# Fitting a helical minibinder to a DUF3168 domain

How does a helix cover exposed aromatic rings while also accommodating the polar and charged groups scattered among them? That was the problem posed by this site on a DUF3168 domain-containing protein, a surface of β-strands bordered by loops.

The target sequence: MATQNNITQYAQAIQAQLTSIVTPVPVYQNFNRNFATEPKFITWQLRNVHQPVYTGSIQANKGIDRPIFQISIFTTQSSEGLTIANTIIQSLHGYSGLFGGATYGFYISKADVAFLYNSYDNTVGMSQVFMDCTLDIPA

The starting binder, 65 residues long: SNPNDSPAERAEIEAMVRKLRRLIRRKRREARPAERAGDPAKARARRQFLLHLEYAREQLLRRLQ

Backbone model:
């Protein structure tokens, strides 16, 4: 069943799913307060980009919710960042099934992961890998 | 200010604040052109990095008060 109003559940499921894939790498919603002292960690932000264009009736839109979340992988070693990114891609890209574990999870028909950007900053000594993940949630 | 911080600790914090200020300026310079050039993924990535740097700097500044 498609739901338009369960953003809290999406956030909880994303946190749980990413944590299960990358443990023991820490996972934080939005930002990491301990950024300066941790050699590797992940942050994510939920972006809901799928809003139907109204042409009349809301009931005609029994479409699939498609939340998108963005993922930053921060590591002091660039090769570790790419390894973590590959682990996430191998686990999520094309995945269909329960997303987010038993407590907060929901079924998805597909997850799409896009590798978007990678850079290294010499001043801080940190690599950043940046990805988007789109979830297709069945009606 | 934090009265438990020694002069050496305060000097170290001040040096870290200066380093972060320079890095924040650089990240801001990088994010704005990427948005204008139509590379939104790079711009979004740089803004996430920048948010962390700004938060870190603010926490250090509060410790110096």
């Amino acid at each position: 069943m498609a739901t338009q109003n369960n953003i809290t559940q999406y956030a909880q499921a994303i946190q749980a799913q990413l944590t299960s894939i990358v443990t023991p790498v820490p996972v934080y919603q939005n930002f990491n307060r301990n950024f300066a002292t941790e050699p590797k960690f992940i942050t994510w932000q939920l972006r809901n980009v799928h809003q139907p264009v109204y042409t009349g009736s809301i009931q005609a839109n029994k479409g699939i919710d498609r939340p998108i979340f963005q993922i930053s992988i921060f590591t002091t070693q660039s090769s570790e960042g790419l390894t973590i990114a590959n682990t996430i891609i191998q686990s999520l890209h094309g995945y269909s099934g329960l997303f987010g574990g038993a407590t907060y999870g929901f079924y998805i028909s597909k997850a799409d992961v896009a590798f978007l950007y990678n850079s290294y900053d010499n001043t801080v000594g940190m690599s950043q890998v940046f990805m988007d993940c789109t979830l297709d949630i069945p009606a | 200010s934090n009265p438990n911080d020694s002069p050496a600790e305060r000097a170290e914090i001040e040096a870290m604040v200066r380093k972060l200020r320079r890095l924040i300026r650089r990240k801001r310079r990088e994010a704005r052109p990427a948005e204008r050039a139509g590379d939104p993924a790079k711009a979004r990535a740089r803004r996430q990095f920048l948010l962390h740097l700004e938060y870190a700097r603010e926490q250090l500044l509060r410790r110096l008060q």

All structures and changes in binding described here came from computation, and none was measured at the bench.

The binder's first helix lay against target D121, T123 and V124, while its second ran across the strands to the loop bearing target F31 and F35. Each variant was compared with the baseline, meaning the best design up to that point.

## A45V

Binder A45, in the second helix, sat against target Y117 and F130, and its backbone hydrogen-bonded to target Q128. Valine here was predicted to be very harmful. No reliable binding pose emerged, so any reason is an inference: a branched side chain may have crowded the helix where it approached the strands.

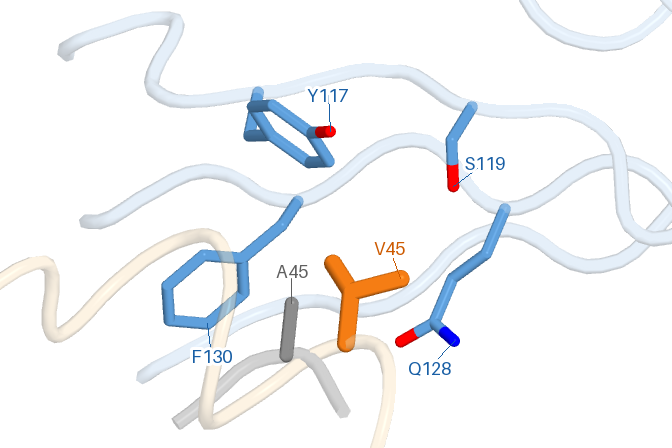
Close-up of A45V, with the old side chain gray, the new one orange, and target Y117, S119, Q128 and F130 blue. Each close-up shows one of several predicted models, with close polar atoms joined by dashes; only those that persist from model to model count as bonds in the text.

## H52T

Binder H52 nestled among target F31, N32, F35, F41 and F74, with a hydrogen bond to the N32 backbone. The threonine variant underperformed badly in silico and could not be placed with confidence. Threonine was probably too short to fill this aromatic cluster or reach that backbone.

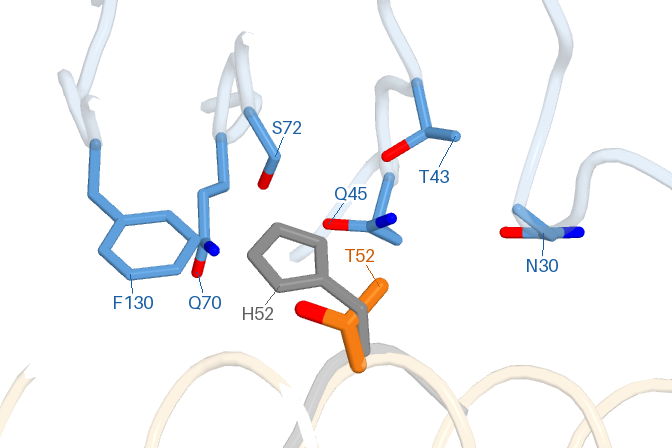
H52T, with the earlier binder overlaid on the new pose, near target T43, Q45 and Q70.

## A45M+Q48V

This variant replaced both the alanine facing target Y117 and F130 and binder Q48, which hydrogen-bonded to target Q45. The pair was predicted to be strongly harmful. With no trustworthy pose, crowding at position 45 was plausible but could not be separated from the loss of the glutamine.

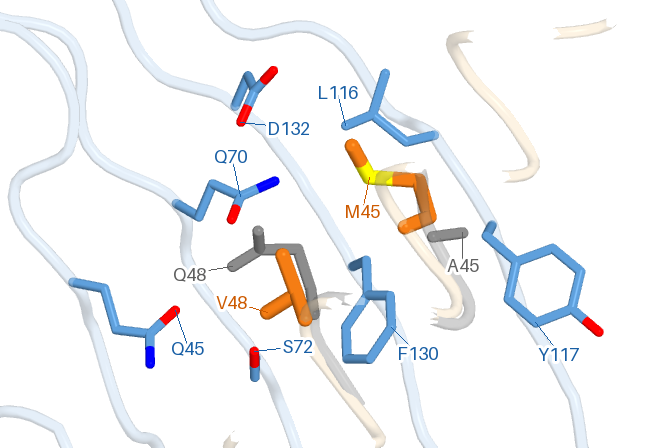
A45M+Q48V, with the earlier binder superimposed, near target Q45, Y117 and F130.

## A45R

Arginine next took the place of the same alanine beside target Y117 and F130. In silico, it greatly underperformed the baseline, still the starting design. Its placement was uncertain, but a long, charged side chain presumably fitted poorly where a methyl group had sat.

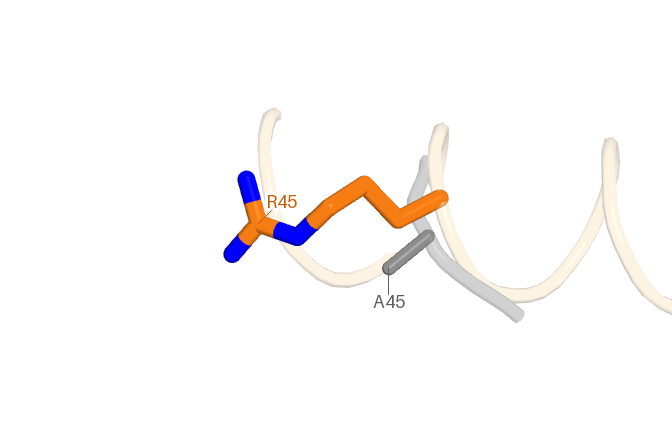
Close-up of A45R, with the earlier binder overlaid on the new pose.

## A56W

Binder A56, farther along the second helix, had no consistent contact with the target. Tryptophan was predicted to be very helpful, and this variant became the baseline. The indole lay against target F35, A36 and V124, probably covering nonpolar loop surface that alanine could not reach. That apparently outweighed the packing lost between binder Q48 and target Q45, and between binder H52 and target F41.

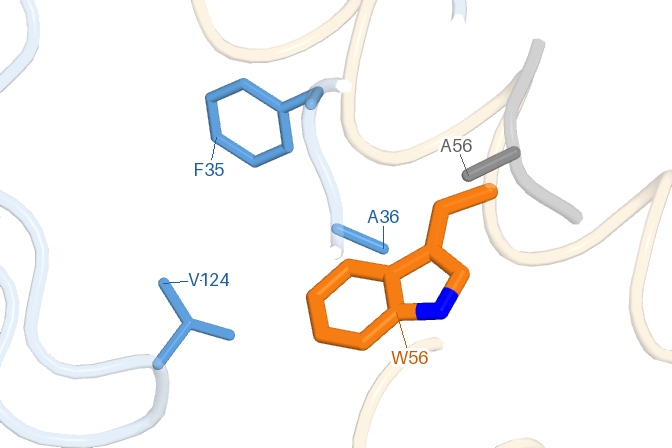
A56W with target F35, A36 and V124.

## K19R+Y55D

Binder K19, in the first helix, touched target T123, while binder Y55 rested on target F31 and R33. Changing both was predicted to be harmless but brought no gain, so the baseline stayed. The arginine hydrogen-bonded to the target T123 backbone, and the aspartate touched target F31 and formed a salt bridge with R33. Binder Q59 also bonded to the R33 backbone. These polar contacts may simply have offset lost packing.

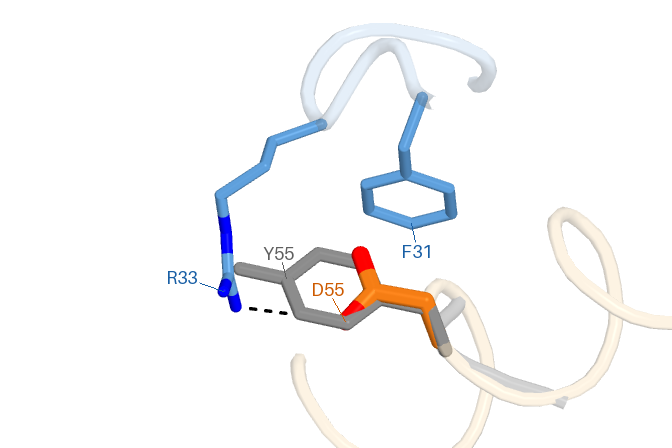
Y55D beside target F31 and R33.

## K42L+H52W

Binder K42 leaned on target Y117, and binder H52 still met target F31, N32, F35 and F74. This variant underperformed severely in silico, leaving no dependable pose. Tryptophan may have been too large for the histidine's niche, although the leucine could also have contributed.

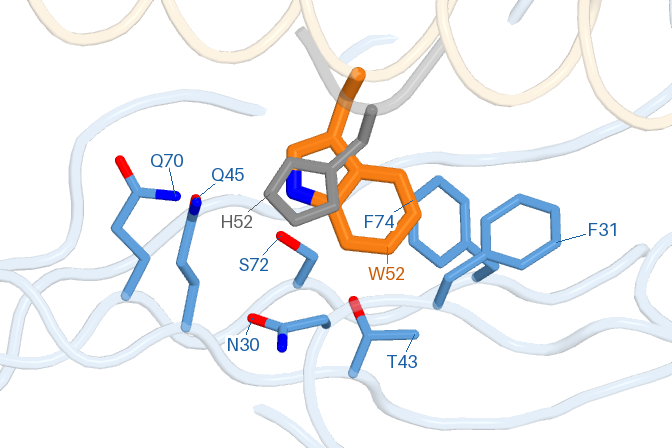
H52W, with the earlier binder superimposed, near target N30, F31 and F74.

## A45V+L53M

Valine again replaced the alanine facing target Y117 and F130, now alongside a mutation of binder L53, which touched target V124 in this baseline. The combination was predicted to be very harmful. The complex was left uncertain, as with A45V alone, suggesting that valine was enough to explain the result.

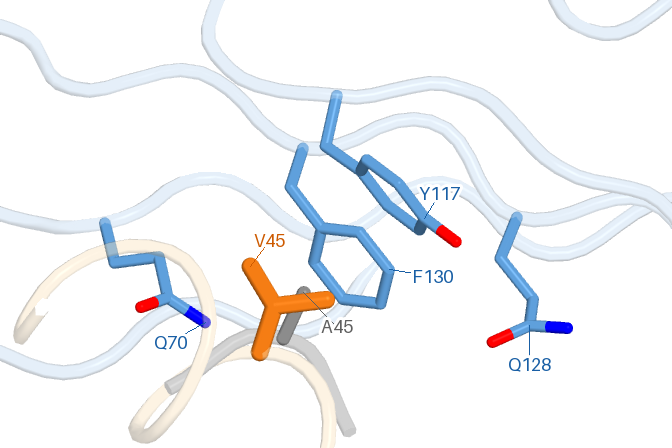
A45V with target Q70, Y117, Q128 and F130.

## R46I+L53V

In the second helix, binder R46 hydrogen-bonded to target Y117, and binder L53 lay against target V124. The variant with two shorter side chains outperformed the baseline in silico, and both mutations were carried forward with A56W.

The isoleucine only grazed target Y117, and the valine just brushed target F35. Binder K27 also lost its salt bridge to target D121, and binder F49 lost contact with target M126 and Q128. These contacts did not explain the gain, and neither mutation could be credited alone.

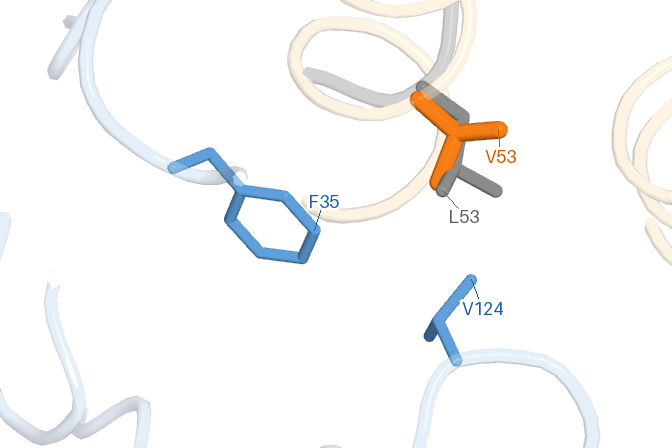
L53V near target F35 and V124.

## A45R+W56Y

These mutations altered the alanine against target Y117 and F130 and the tryptophan covering target F35, A36 and V124. Together they were predicted to be highly harmful, and no convincing pose was found. A45R had done similar damage by itself, so this said little about tyrosine at position 56.

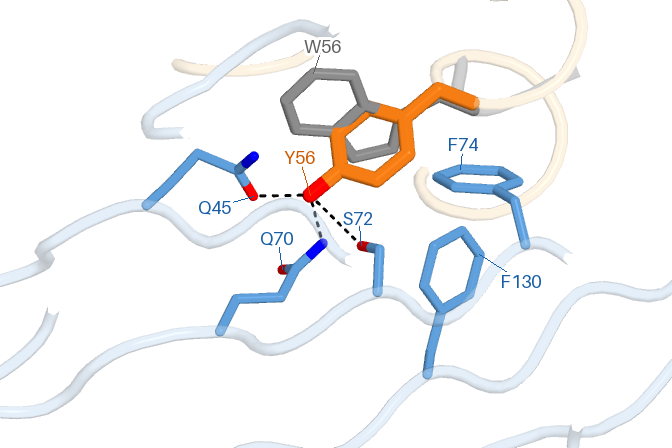
W56Y, with the earlier binder overlaid on the new pose, near target Q45, S72 and F74.

## V53W+W56V

Here two binder residues traded places: V53, which brushed target F35, and W56, which covered target F35, A36 and V124. The swap underperformed by a wide margin in silico.

The relocated tryptophan reached target V124 and M126, while the valine kept only F35. Binder F49 and H52 both lost target F35, binder Q48 switched its hydrogen bonding from target Q45 to T43, and binder K27 regained its salt bridge. The location of the large ring seemed to matter, perhaps because of how well target F35 was enclosed.

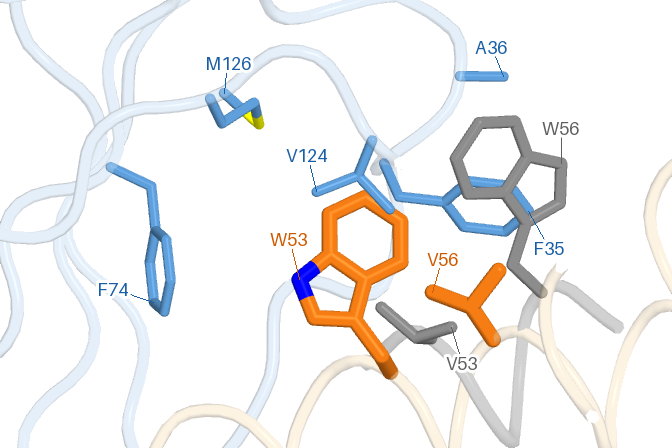
V53W+W56V with target F35, A36, F74, V124 and M126.

## A45L+L51W

Binder A45 faced target Y117 and F130, and binder L51 touched target F31. Enlarging both was predicted to be harmful. The leucine kept alanine's contacts and added packing against target S119 and Q128, while the tryptophan met target N30 and F31. Binder Q48 exchanged its hydrogen bond to target Q45 for bonds to T43 and S72. A larger residue could thus be accommodated at position 45, but either mutation may have nudged the helix into a poorer fit.

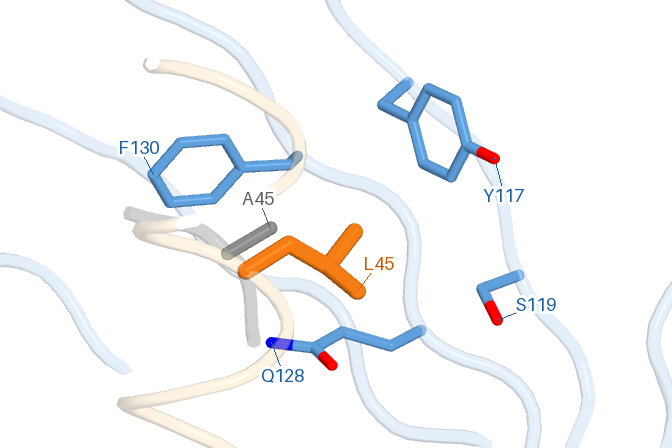
A45L among target Y117, S119, Q128 and F130.

## R44F+Y55I

Binder R44 formed a salt bridge with target D132, hydrogen-bonded to Q70, and lay against F130 and the like-charged R47. Binder Y55 rested on target F31 and R33. Replacing both was predicted to be harmless, and the baseline was unchanged.

Phenylalanine retained the packing on target R47 and F130, and isoleucine kept F31. Binder Q59 bonded to the backbone of target R33, while binder R62 came near that residue's positive charge. Relief of the repulsion at position 44 may have balanced the lost polar bonds.

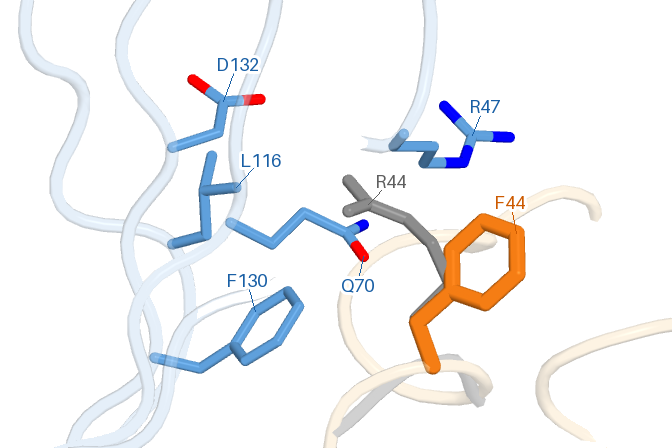
R44F with target R47, Q70, L116, F130 and D132.

## F49H

Binder F49, in the middle of the interface, contacted target F35, D121 and V124. Histidine underperformed in silico. It kept target D121 and touched F74 but gave up F35 and V124, suggesting that a smaller, more polar ring was a poorer bridge between those nonpolar side chains.

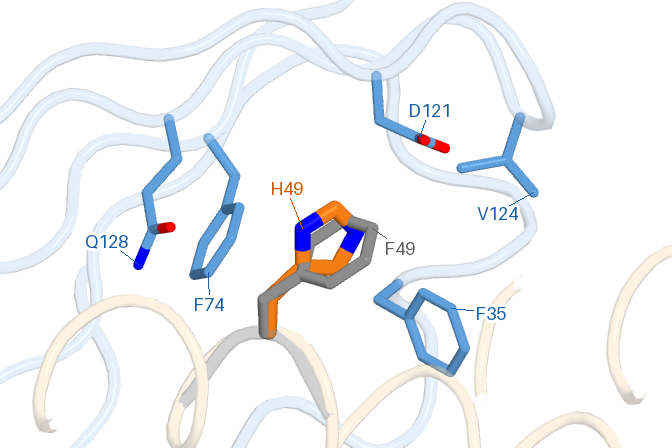
F49H near target F35, F74, D121 and V124.

## L20Q+L23Y

In the first helix, binder L20 skimmed target V124, and binder L23 sat against target D121, T123 and V124. This pair of mutations was predicted to be harmful. The glutamine made no lasting contact, while the tyrosine kept leucine's partners. Binder F49 and V53 even gained contacts with target M126 and V124, respectively. The contacts offered no clear explanation, though the leucines may have helped hold the two helices together.

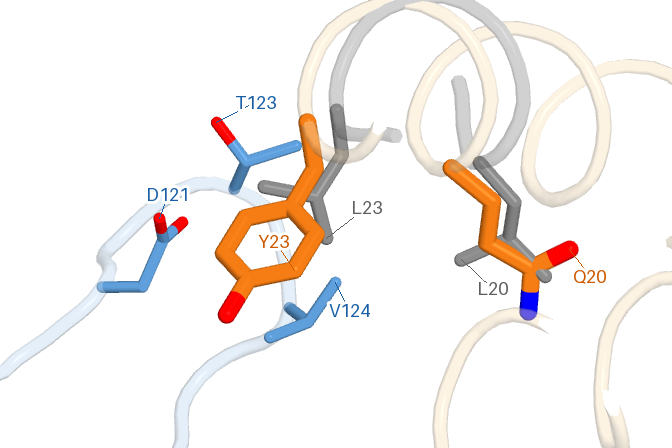
L20Q+L23Y with target D121, T123 and V124.

## Q48V+Y55A

Binder Q48 hydrogen-bonded to target Q45, and binder Y55 lay on target F31 and R33. In silico, this variant roughly matched the baseline, which was retained. Valine touched target F74, alanine still reached F31, and binder Q59 bonded to the target R33 backbone. These contacts perhaps compensated for the missing amide and ring.

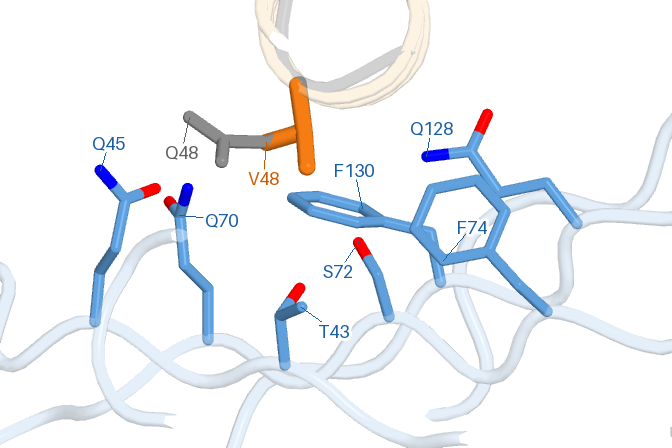
Q48V near target T43, Q45, S72 and F74.

## A56W+R46I+L53V

The best design overall carried these three mutations. It far outperformed the starting binder in silico, with a confidently predicted interface.

Its sequence: SNPNDSPAERAEIEAMVRKLRRLIRRKRREARPAERAGDPAKARAIRQFLLHVEYWREQLLRRLQ

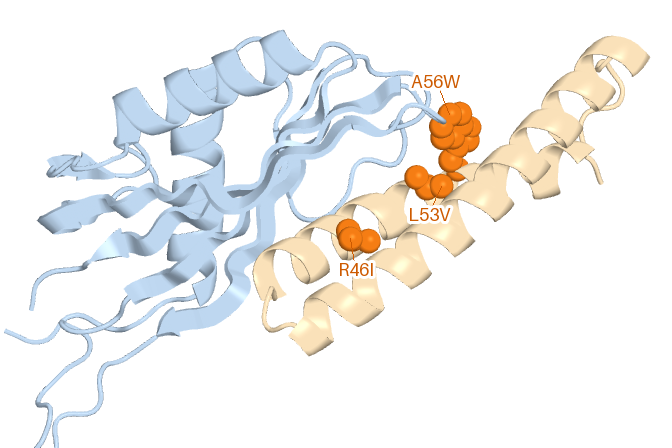
The whole final complex, with the target pale blue, the binder pale orange, and the side chains from R46I, L53V and A56W as orange spheres.

So what did this target want from a binder? The predictions favored a group of rings around target F35: phenylalanine at binder position 49, histidine at 52 with its hydrogen bond to the target N32 backbone, and tryptophan at 56, reaching target A36 and V124. They also favored alanine at 45, against the strands, and isoleucine at 46 together with valine at 53. In the first helix, binder L23 and R26 held on to target D121 and T123.

Binder positions 19, 44, 48 and 55 appeared more forgiving in the combinations tried. The predictions argued against enlarging A45, replacing H52, putting histidine at 49, moving the tryptophan from 56 to 53, or making L20 and L23 more polar together. Overall, they favored a small side chain where the helix met target Y117 and F130, and well-placed rings where it met the loops.